# Editing a nanobody against a LuxR family regulator

The target is a LuxR family transcriptional regulator from Actinomycetes, and the sequence used here may be just one domain of it.

Target sequence: MTRVSLAALARDLLALARAADTGRIATTVHGGYDRSLRQTLMALRQGEHVHEHPGEVTVHVLHGRVRLVSGRDSWEGRPGDLLVMPERRHRMEAVQDCAFLFTTAR

The site has a helical part, with a row of leucines (L9, L13 and L16) beside the acidic D12, and a strand running from R24 to V29. Loops flank these and carry charged residues such as R3 and D21.

The binder is a nanobody, a single antibody domain with three variable loops, CDR1 to CDR3, on a conserved framework. Residues are numbered sequentially along each chain, without an antibody numbering scheme.

Starting design: QLQLVESGGGLVQAGGSLRLSCTASGSYLFLGWFRQGPGKEREFVAYIEWKSPKTYYADSVKGRFTISRDNAKNTLYLQMNSLKSEDTAVYYCAAFDISSDEHRPVWGKGTRVTVSS

This is the structural model for those sequences.
């Protein structure tokens, strides 16, 4: 059994993201090749973005403000929000320095 | 309790190479390599994800340094090539102690790298 404080890890990854050349740090906290559930903690410096593939996806915002963009639609998330994503390609944009838990199923 | 032991530092001529190691004991997630040069603040050098081969670097070392890990040996590595005098610093590894309720980074004591020209 493994316990990880997402709040503490998010603070650490935010510091790394601010220092990284890409402005982005991610790490998978659960999942692998033989697992159906994958959970990735991401931290982005303000103005950075990531793209995600279509599929069943949720985003749990842990820090800052993130905006999800898919086609002409957009949604914003604040800490404590759970965003249930449309099964379409989307882009996550950092409105502020932000951290979020990205959950996908295969 | 999480403990981190760095090794591999030393004196090297500009253009040379060194390989740093950091061995962890206990329950950990590596946060990567950092360094502190004379009269400077500690700065990020490199990070590698613990469940994927994805790597991240500071601009100043990209293309010259390579981070890697060996999970079977609980060891984080930093291969430093094409060393420059500005790489002179004490190098630290850091890790997150996942067994503690108060999750704070743990730092090694550091290993000194001196690049002479």
């Amino acid at each position: 059994m493994t316990r990880v404080s997402l709040a503490a890890l998010a603070r650490d990854l935010l510091a790394l993201a601010r220092a990284a050349d890409t402005g982005r740090i991610a790490t998978t906290v659960h999942g692998g090749y033989d697992r159906s559930l994958r959970q990735t903690l991401m931290a982005l410096r303000q103005g950075e973005h990531v793209h995600e593939h279509p599929g069943e996806v949720t985003v749990h915002v842990l820090h800052g403000r993130v905006r999800l963009v898919s086609g002409r639609d957009s949604w914003e998330g604040r800490p404590g929000d759970l965003l249930v994503m449309p099964e379409r390609r989307h882009r996550m944009e950092a409105v502020q320095d932000c951290a979020f838990l990205f959950t996908t199923a295969r | 309790q999480l403990q981190l032991v760095e090794s591999g530092g030393g004196l090297v001529q500009a253009g040379g190479s060194l390989r740093l190691s950091c061995t962890a004991s206990g329950s950990y997630l590596f946060l990567g390599w950092f360094r502190q040069g004379p009269g400077k603040e500690r700065e990020f050098v490199a990070y590698i994800e613990w469940k994927s081969p994805k790597t991240y670097y500071a601009d100043s070392v990209k293309g010259r340094f390579t981070i890697s890990r060996d999970n079977a040996k609980n060891t984080l590595y930093l291969q430093m090539n094409s060393l420059k005098s500005e790489d002179t610093a004490v190098y630290y590894c850091a890790a997150f102690d996942i067994s503690s309720d108060e999750h704070r980074p743990v730092w090694g004591k550091g290993t000194r790298v001196t690049v002479s020209s």

Every structure and binding effect described here is computed, and none is measured. Each variant is made from the best design so far, called the reference, and compared with it. The first reference is the starting design, which cannot be placed on the target with confidence, so its contacts are unknown.

Variant 1. F30L trades an aromatic ring in the binder's CDR1, with no known partner on the target, for a smaller, branched side chain. Predicted binding is reduced, and F30 stays. The variant has no reliable placement either, so there are no contacts to explain the loss.

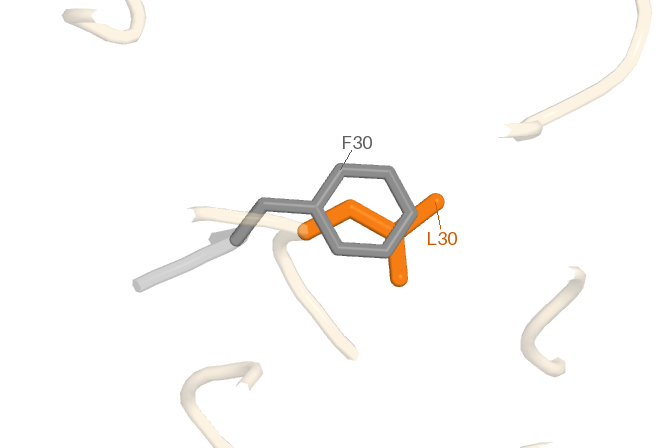
F30L, with the old binder laid onto the new pose and no target residue near enough to draw; close-ups show the old side chain in gray, the new one in orange and any target residues in blue. Throughout, dashed lines are the polar contacts of just the one model drawn; the discussion ignores those that don't recur across predictions.

Variant 2. F96L makes the same exchange near the start of the binder's CDR3, where the ring's contacts are also unknown. The modelled interaction gets weaker. Leucine keeps the position hydrophobic, which suggests that the size or flat shape of phenylalanine matters here.

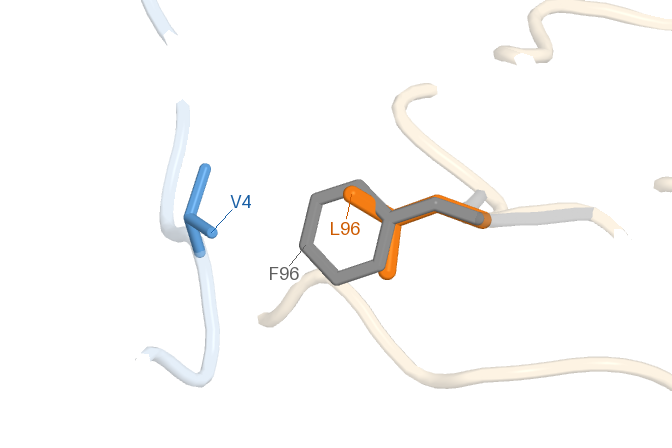
F96L near target V4, with the old binder laid onto the new pose.

Variant 3. L31I, at the end of the binder's CDR1, moves a side-chain branch one carbon closer to the backbone. Predicted binding is essentially unchanged, and the reference keeps L31. The pose remains uncertain, but the two residues match in size and are similarly greasy, so either may serve.

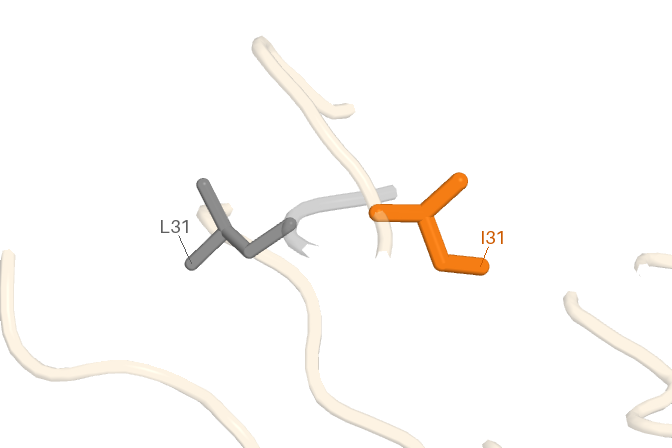
L31I, with the old binder overlaid on the new pose and no target residue close enough to show.

Variant 4. W50Y replaces the double ring of a tryptophan in the binder's CDR2 with a single ring bearing a hydroxyl. The edit is predicted to be harmful. Neither residue can be assigned a target partner, though the broader surface of tryptophan may offer something tyrosine cannot.

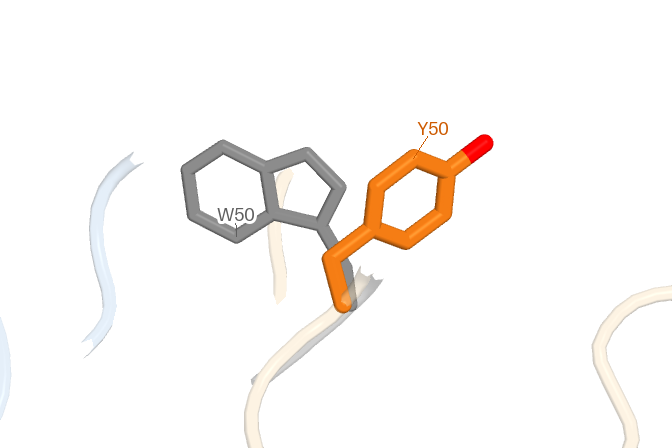
W50Y, with the old binder superimposed on the new pose and no target residue within drawing range.

Variant 5. E49L removes a negative charge from the binder's CDR2 and puts a hydrocarbon side chain in its place. The modelled interface deteriorates. With no settled pose before or after, it is only a guess that this position prefers a polar or acidic group.

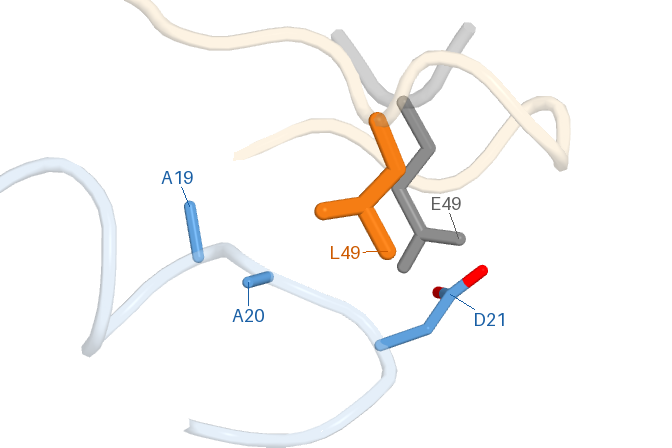
E49L with target A19, D21 and A20, the old binder laid onto the new pose.

Variant 6. Y56V shrinks a binder tyrosine on the strand just after CDR2 to a short, branched residue. Predicted binding is reduced. Valine generally sits well in strands, so the missing ring or hydroxyl is a likelier cause than backbone strain, although no dependable contacts confirm this.

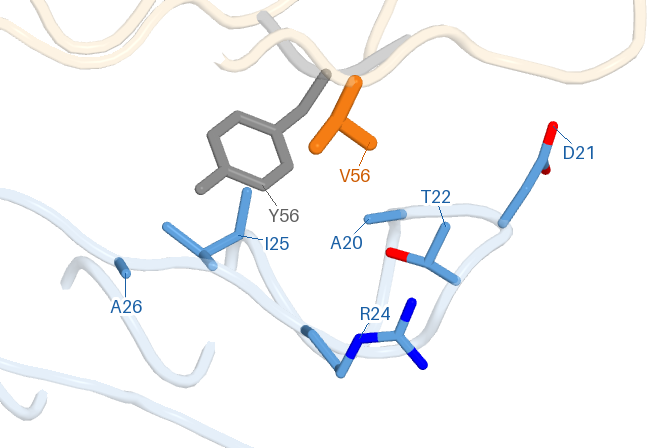
Y56V beside target A20 to T22 and R24 to A26.

Variant 7. K51A+S100P+H103S trims a lysine in the binder's CDR2, and in CDR3 introduces a rigid proline and replaces a histidine with serine. Together they make the modelled interaction weaker, and none is kept. The binder's position is still unresolved, and the loss cannot be pinned on any one of the three.

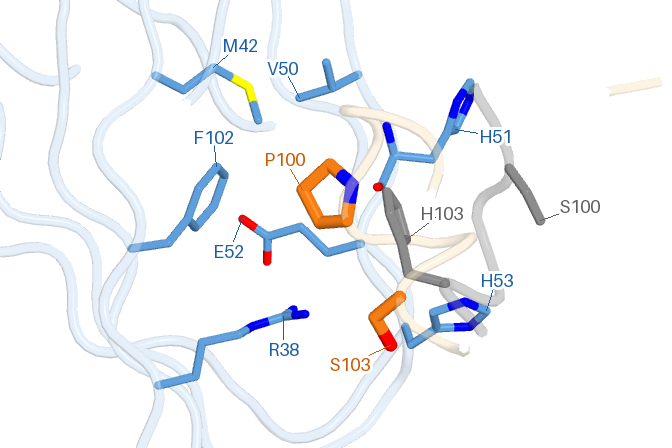
S100P and H103S with target R38, M42, V50 to H53 and F102, the old binder laid onto the new pose.

Variant 8. Y56D returns to the binder's tyrosine after CDR2, this time with a short, negatively charged side chain. This is predicted to be harmful. Contacts remain unknown, but a small greasy residue and a small charged one have now both fallen short, which may point to size.

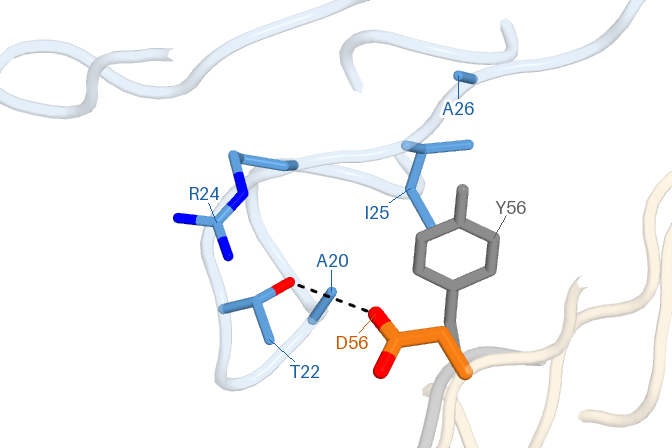
Y56D with target A20, T22, R24, I25 and A26.

Variant 9. E49V+I98E+P105H takes an acid out of the binder's CDR2, adds one to CDR3, and swaps a proline late in CDR3 for histidine. The modelled interface deteriorates. Charge, shape and backbone freedom all change at once, and there is no trustworthy pose to help separate them.

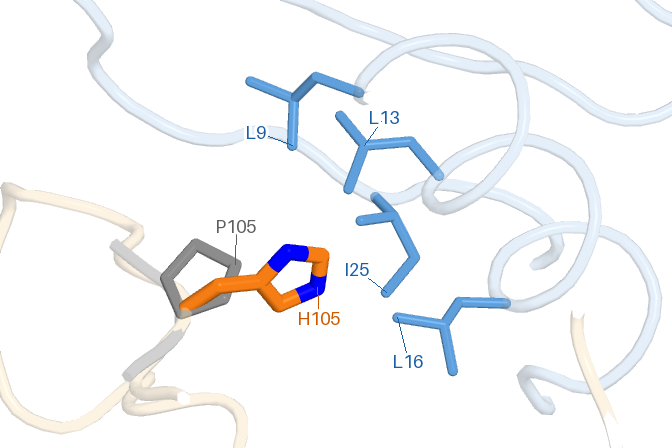
P105H with target L9, L13, L16 and I25, the old binder overlaid on the new pose.

Variant 10. Y56M offers binder position 56 a long, flexible, nonpolar side chain. The modelled interaction is weaker than with tyrosine. Methionine reaches farther than valine or aspartate, so length alone seems insufficient, though its partners cannot be identified.

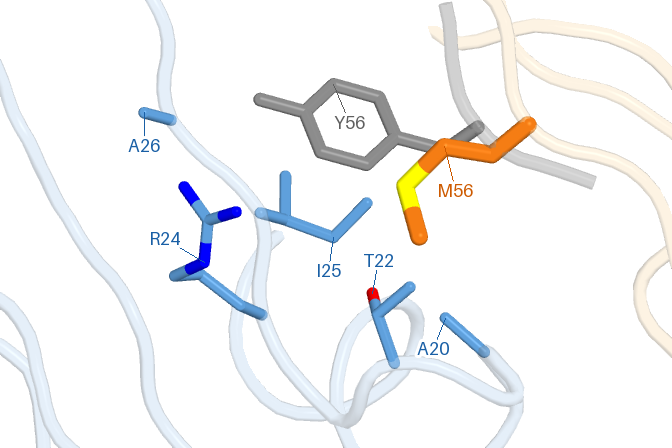
Y56M alongside target A20, T22 and R24 to A26.

Variant 11. Y56L puts a bulky, branched hydrocarbon at the same binder position. Predicted binding is again reduced, with the pose still in doubt. Valine, aspartate, methionine and leucine all lack tyrosine's ring and hydroxyl, and either feature could be what the position needs.

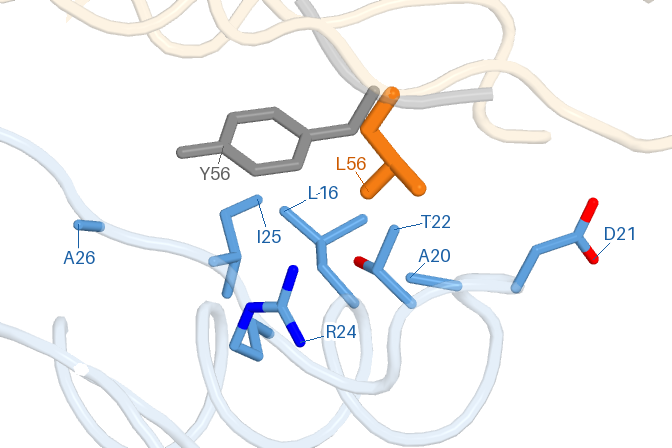
Y56L among target L16, A20 to T22 and R24 to A26.

Variant 12. E49H replaces the binder's CDR2 glutamate with a polar ring that can form hydrogen bonds. The modelled interface deteriorates. No contacts account for it, but since histidine and leucine both trail glutamate, the acidic group may matter more than polarity in general.

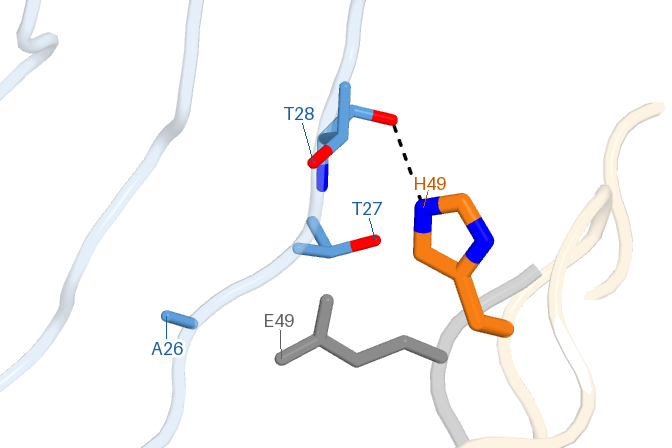
E49H beside target A26, T27 and T28.

Variant 13. Y47N changes a binder tyrosine just before CDR2 into a small amide. The change is predicted to be harmful. Asparagine can still form hydrogen bonds but has much less reach and surface, a plausible cause that the uncertain pose leaves untested.

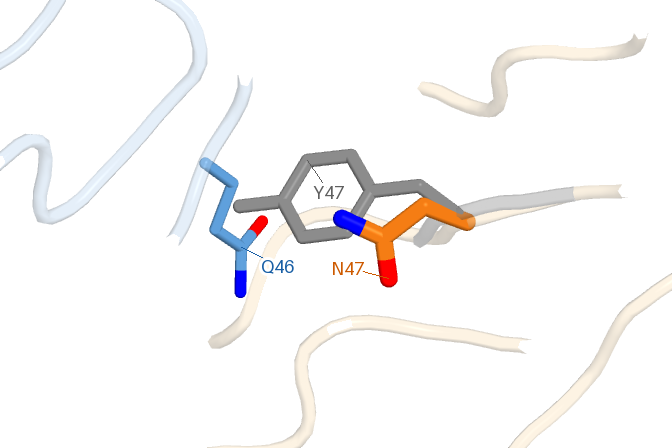
Y47N near target Q46, with the old binder laid onto the new pose.

Variant 14. E49Y+Y56M+S100W adds aromatic rings to the binder's CDR2 and CDR3 while removing the one at position 56. The modelled interaction gets weaker, and the placement stays unreliable. Y56M is already unfavorable alone, so this says little about the other two edits, except that they do not make up for it.

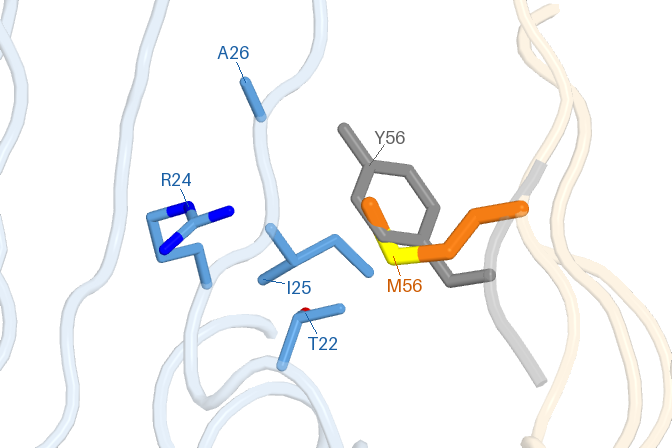
The Y56M edit of this variant, with target T22, R24, I25 and A26.

Variant 15. Y47W enlarges the aromatic side chain at binder position 47 and removes its hydroxyl. Predicted binding is reduced, so the starting design remains the reference. Contacts are again unavailable, but with both a smaller and a larger residue doing worse, tyrosine's particular shape or hydroxyl placement may be what fits.

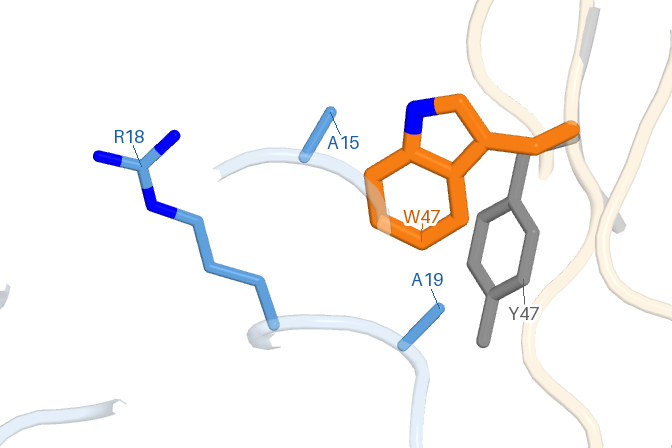
Y47W with target A15, R18 and A19, the old binder superimposed on the new pose.

Variant 16. P105D replaces the proline late in the binder's CDR3, whose contacts are unknown, with a small acid. Predicted binding is greatly improved, and this variant becomes the reference. The binder now has a definite pose, in which D105 lies close to target D12. Like charges should repel, so that contact does not explain the gain. Removing proline may let CDR3 take a more suitable shape. P105H also removes it in variant 9, however, so either the replacement matters or the accompanying edits there mask a benefit.

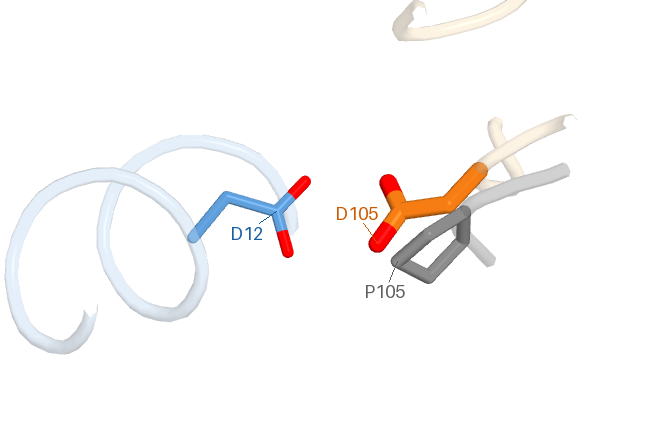
P105D next to target D12.

Variant 17. F30L+E49D+S52D is built on the reference carrying D105. In that design, binder E49 rests against target A26, while binder F30 and S52 have no consistent contact with the target. The modelled interaction gets much stronger, and all three edits pass into the new reference. Binder L30 now nestles against L13 and L16 of the target helix. Binder D49 sits against target T27 and T28 and forms hydrogen bonds with both, including one to the T28 backbone, whereas D52 only grazes target T28 and R38. Elsewhere, binder W50 gains a hydrogen bond to the backbone of target T28, and binder Y56 gains one to the backbone of target A26, along with packing against that residue. Two packing contacts go: binder L31 with target D12, and binder Y47 with target L16. A reasonable reading is that the shorter acid at position 49 keeps its charge while letting CDR2 settle against the strand, and that leucine meshes with the helix. No single edit can take the credit, though. F30L alone is unfavorable in variant 1, so it either depends on its surroundings or is carried by its companions.

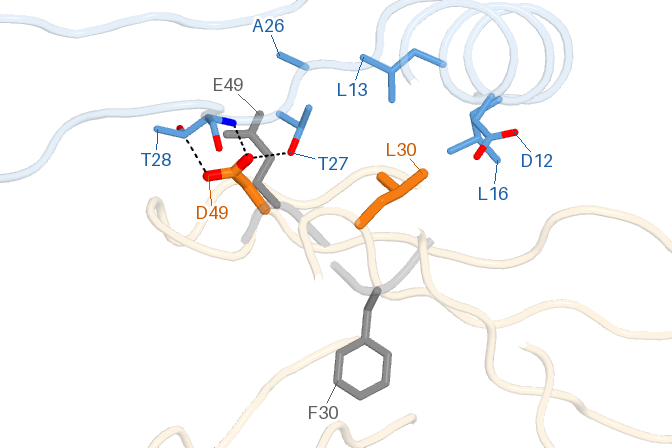
E49D and F30L with target D12, L13, L16 and A26 to T28.

Variant 18. K51A cuts a lysine in the binder's CDR2 back to a methyl group. In the reference, that lysine lies against target T28 and donates a hydrogen bond to the backbone of target G31. The edit is predicted to be helpful and is kept. A51 still touches T28, but the bond to G31 is gone. Also lost are the packing of binder Y56 against target A26, that of binder D59 against target D21, and a hydrogen bond from binder H103 to the backbone of target S5. These losses do not explain an improvement. Perhaps holding a long, charged side chain still and partly out of water costs more than its hydrogen bond repays. The same edit is part of unfavorable variant 7, but with other companions and on a different reference.

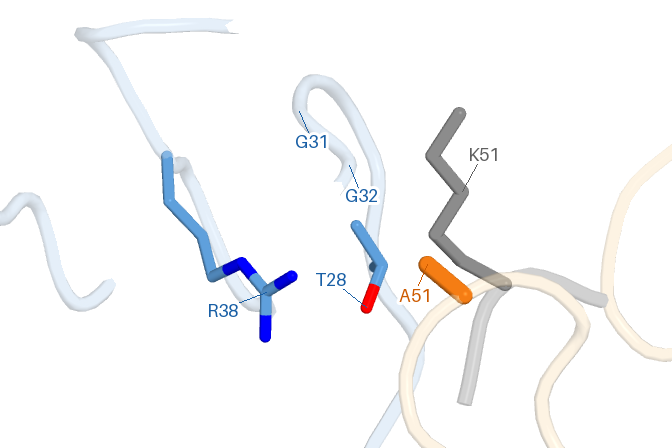
K51A with target T28, G31, G32 and R38.

The best design overall is variant 18, which carries F30L+E49D+K51A+S52D+P105D. Its predicted binding is greatly improved over the start, and its interface is modelled with confidence.

Final design: QLQLVESGGGLVQAGGSLRLSCTASGSYLLLGWFRQGPGKEREFVAYIDWADPKTYYADSVKGRFTISRDNAKNTLYLQMNSLKSEDTAVYYCAAFDISSDEHRDVWGKGTRVTVSS

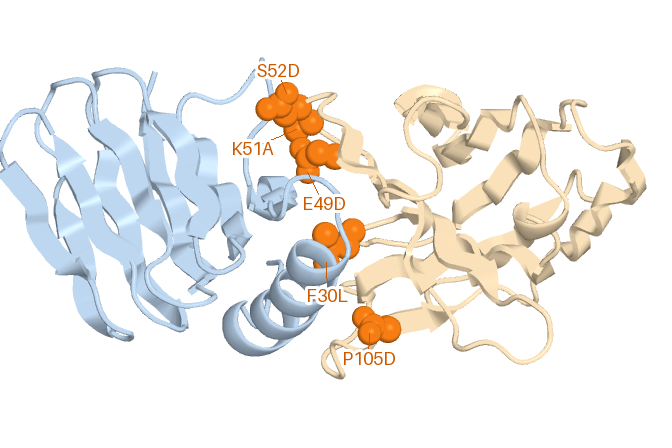
The whole final complex, with the target in pale blue, the binder in pale orange and the side chains that differ from the start as orange spheres.

What does this target want from a binder? Along the helix, the predictions favor a hydrophobic cover. Binder L29 and F96 meet target L9, with F96 also touching A8, and binder L30 spans target L9, L13, L16 and T27. The binder's framework joins in, as F34 and F44 lie against target L16 and F44 extends to A19 and A20.

Along the strand, the predictions favor aromatic residues that can also form hydrogen bonds, arranged around a short acid. Binder Y47 and Y56 both lean on target I25 and bond to the backbone of A26, and Y47 also bonds to T27. Binder W50 covers target T28 and G31 and bonds to the T28 backbone. This double duty may be why every replacement tried for those three aromatics does worse, although all were tested on the starting design. Binder D49 engages both target threonines, and at neighboring position 51 alanine is preferred to lysine.

At the edges, the modelled interface uses salt bridges, from binder D101 to target R3 and from binder K62 to target D21, while binder H103 lies along target R3 to S5. No variant isolates these contacts. Aspartate is strongly favored over proline at binder position 105 despite the nearby target D12, so one like-charge pairing is not enough reason to reject an edit.

The predictions argue against replacing binder Y47, W50, Y56 or F96 with the residues tried here, against giving up the acid at position 49, and against restoring K51 or P105. They also caution against discarding an edit because of one poor result in a binder that has no settled pose, since both F30L and K51A end up in the best design.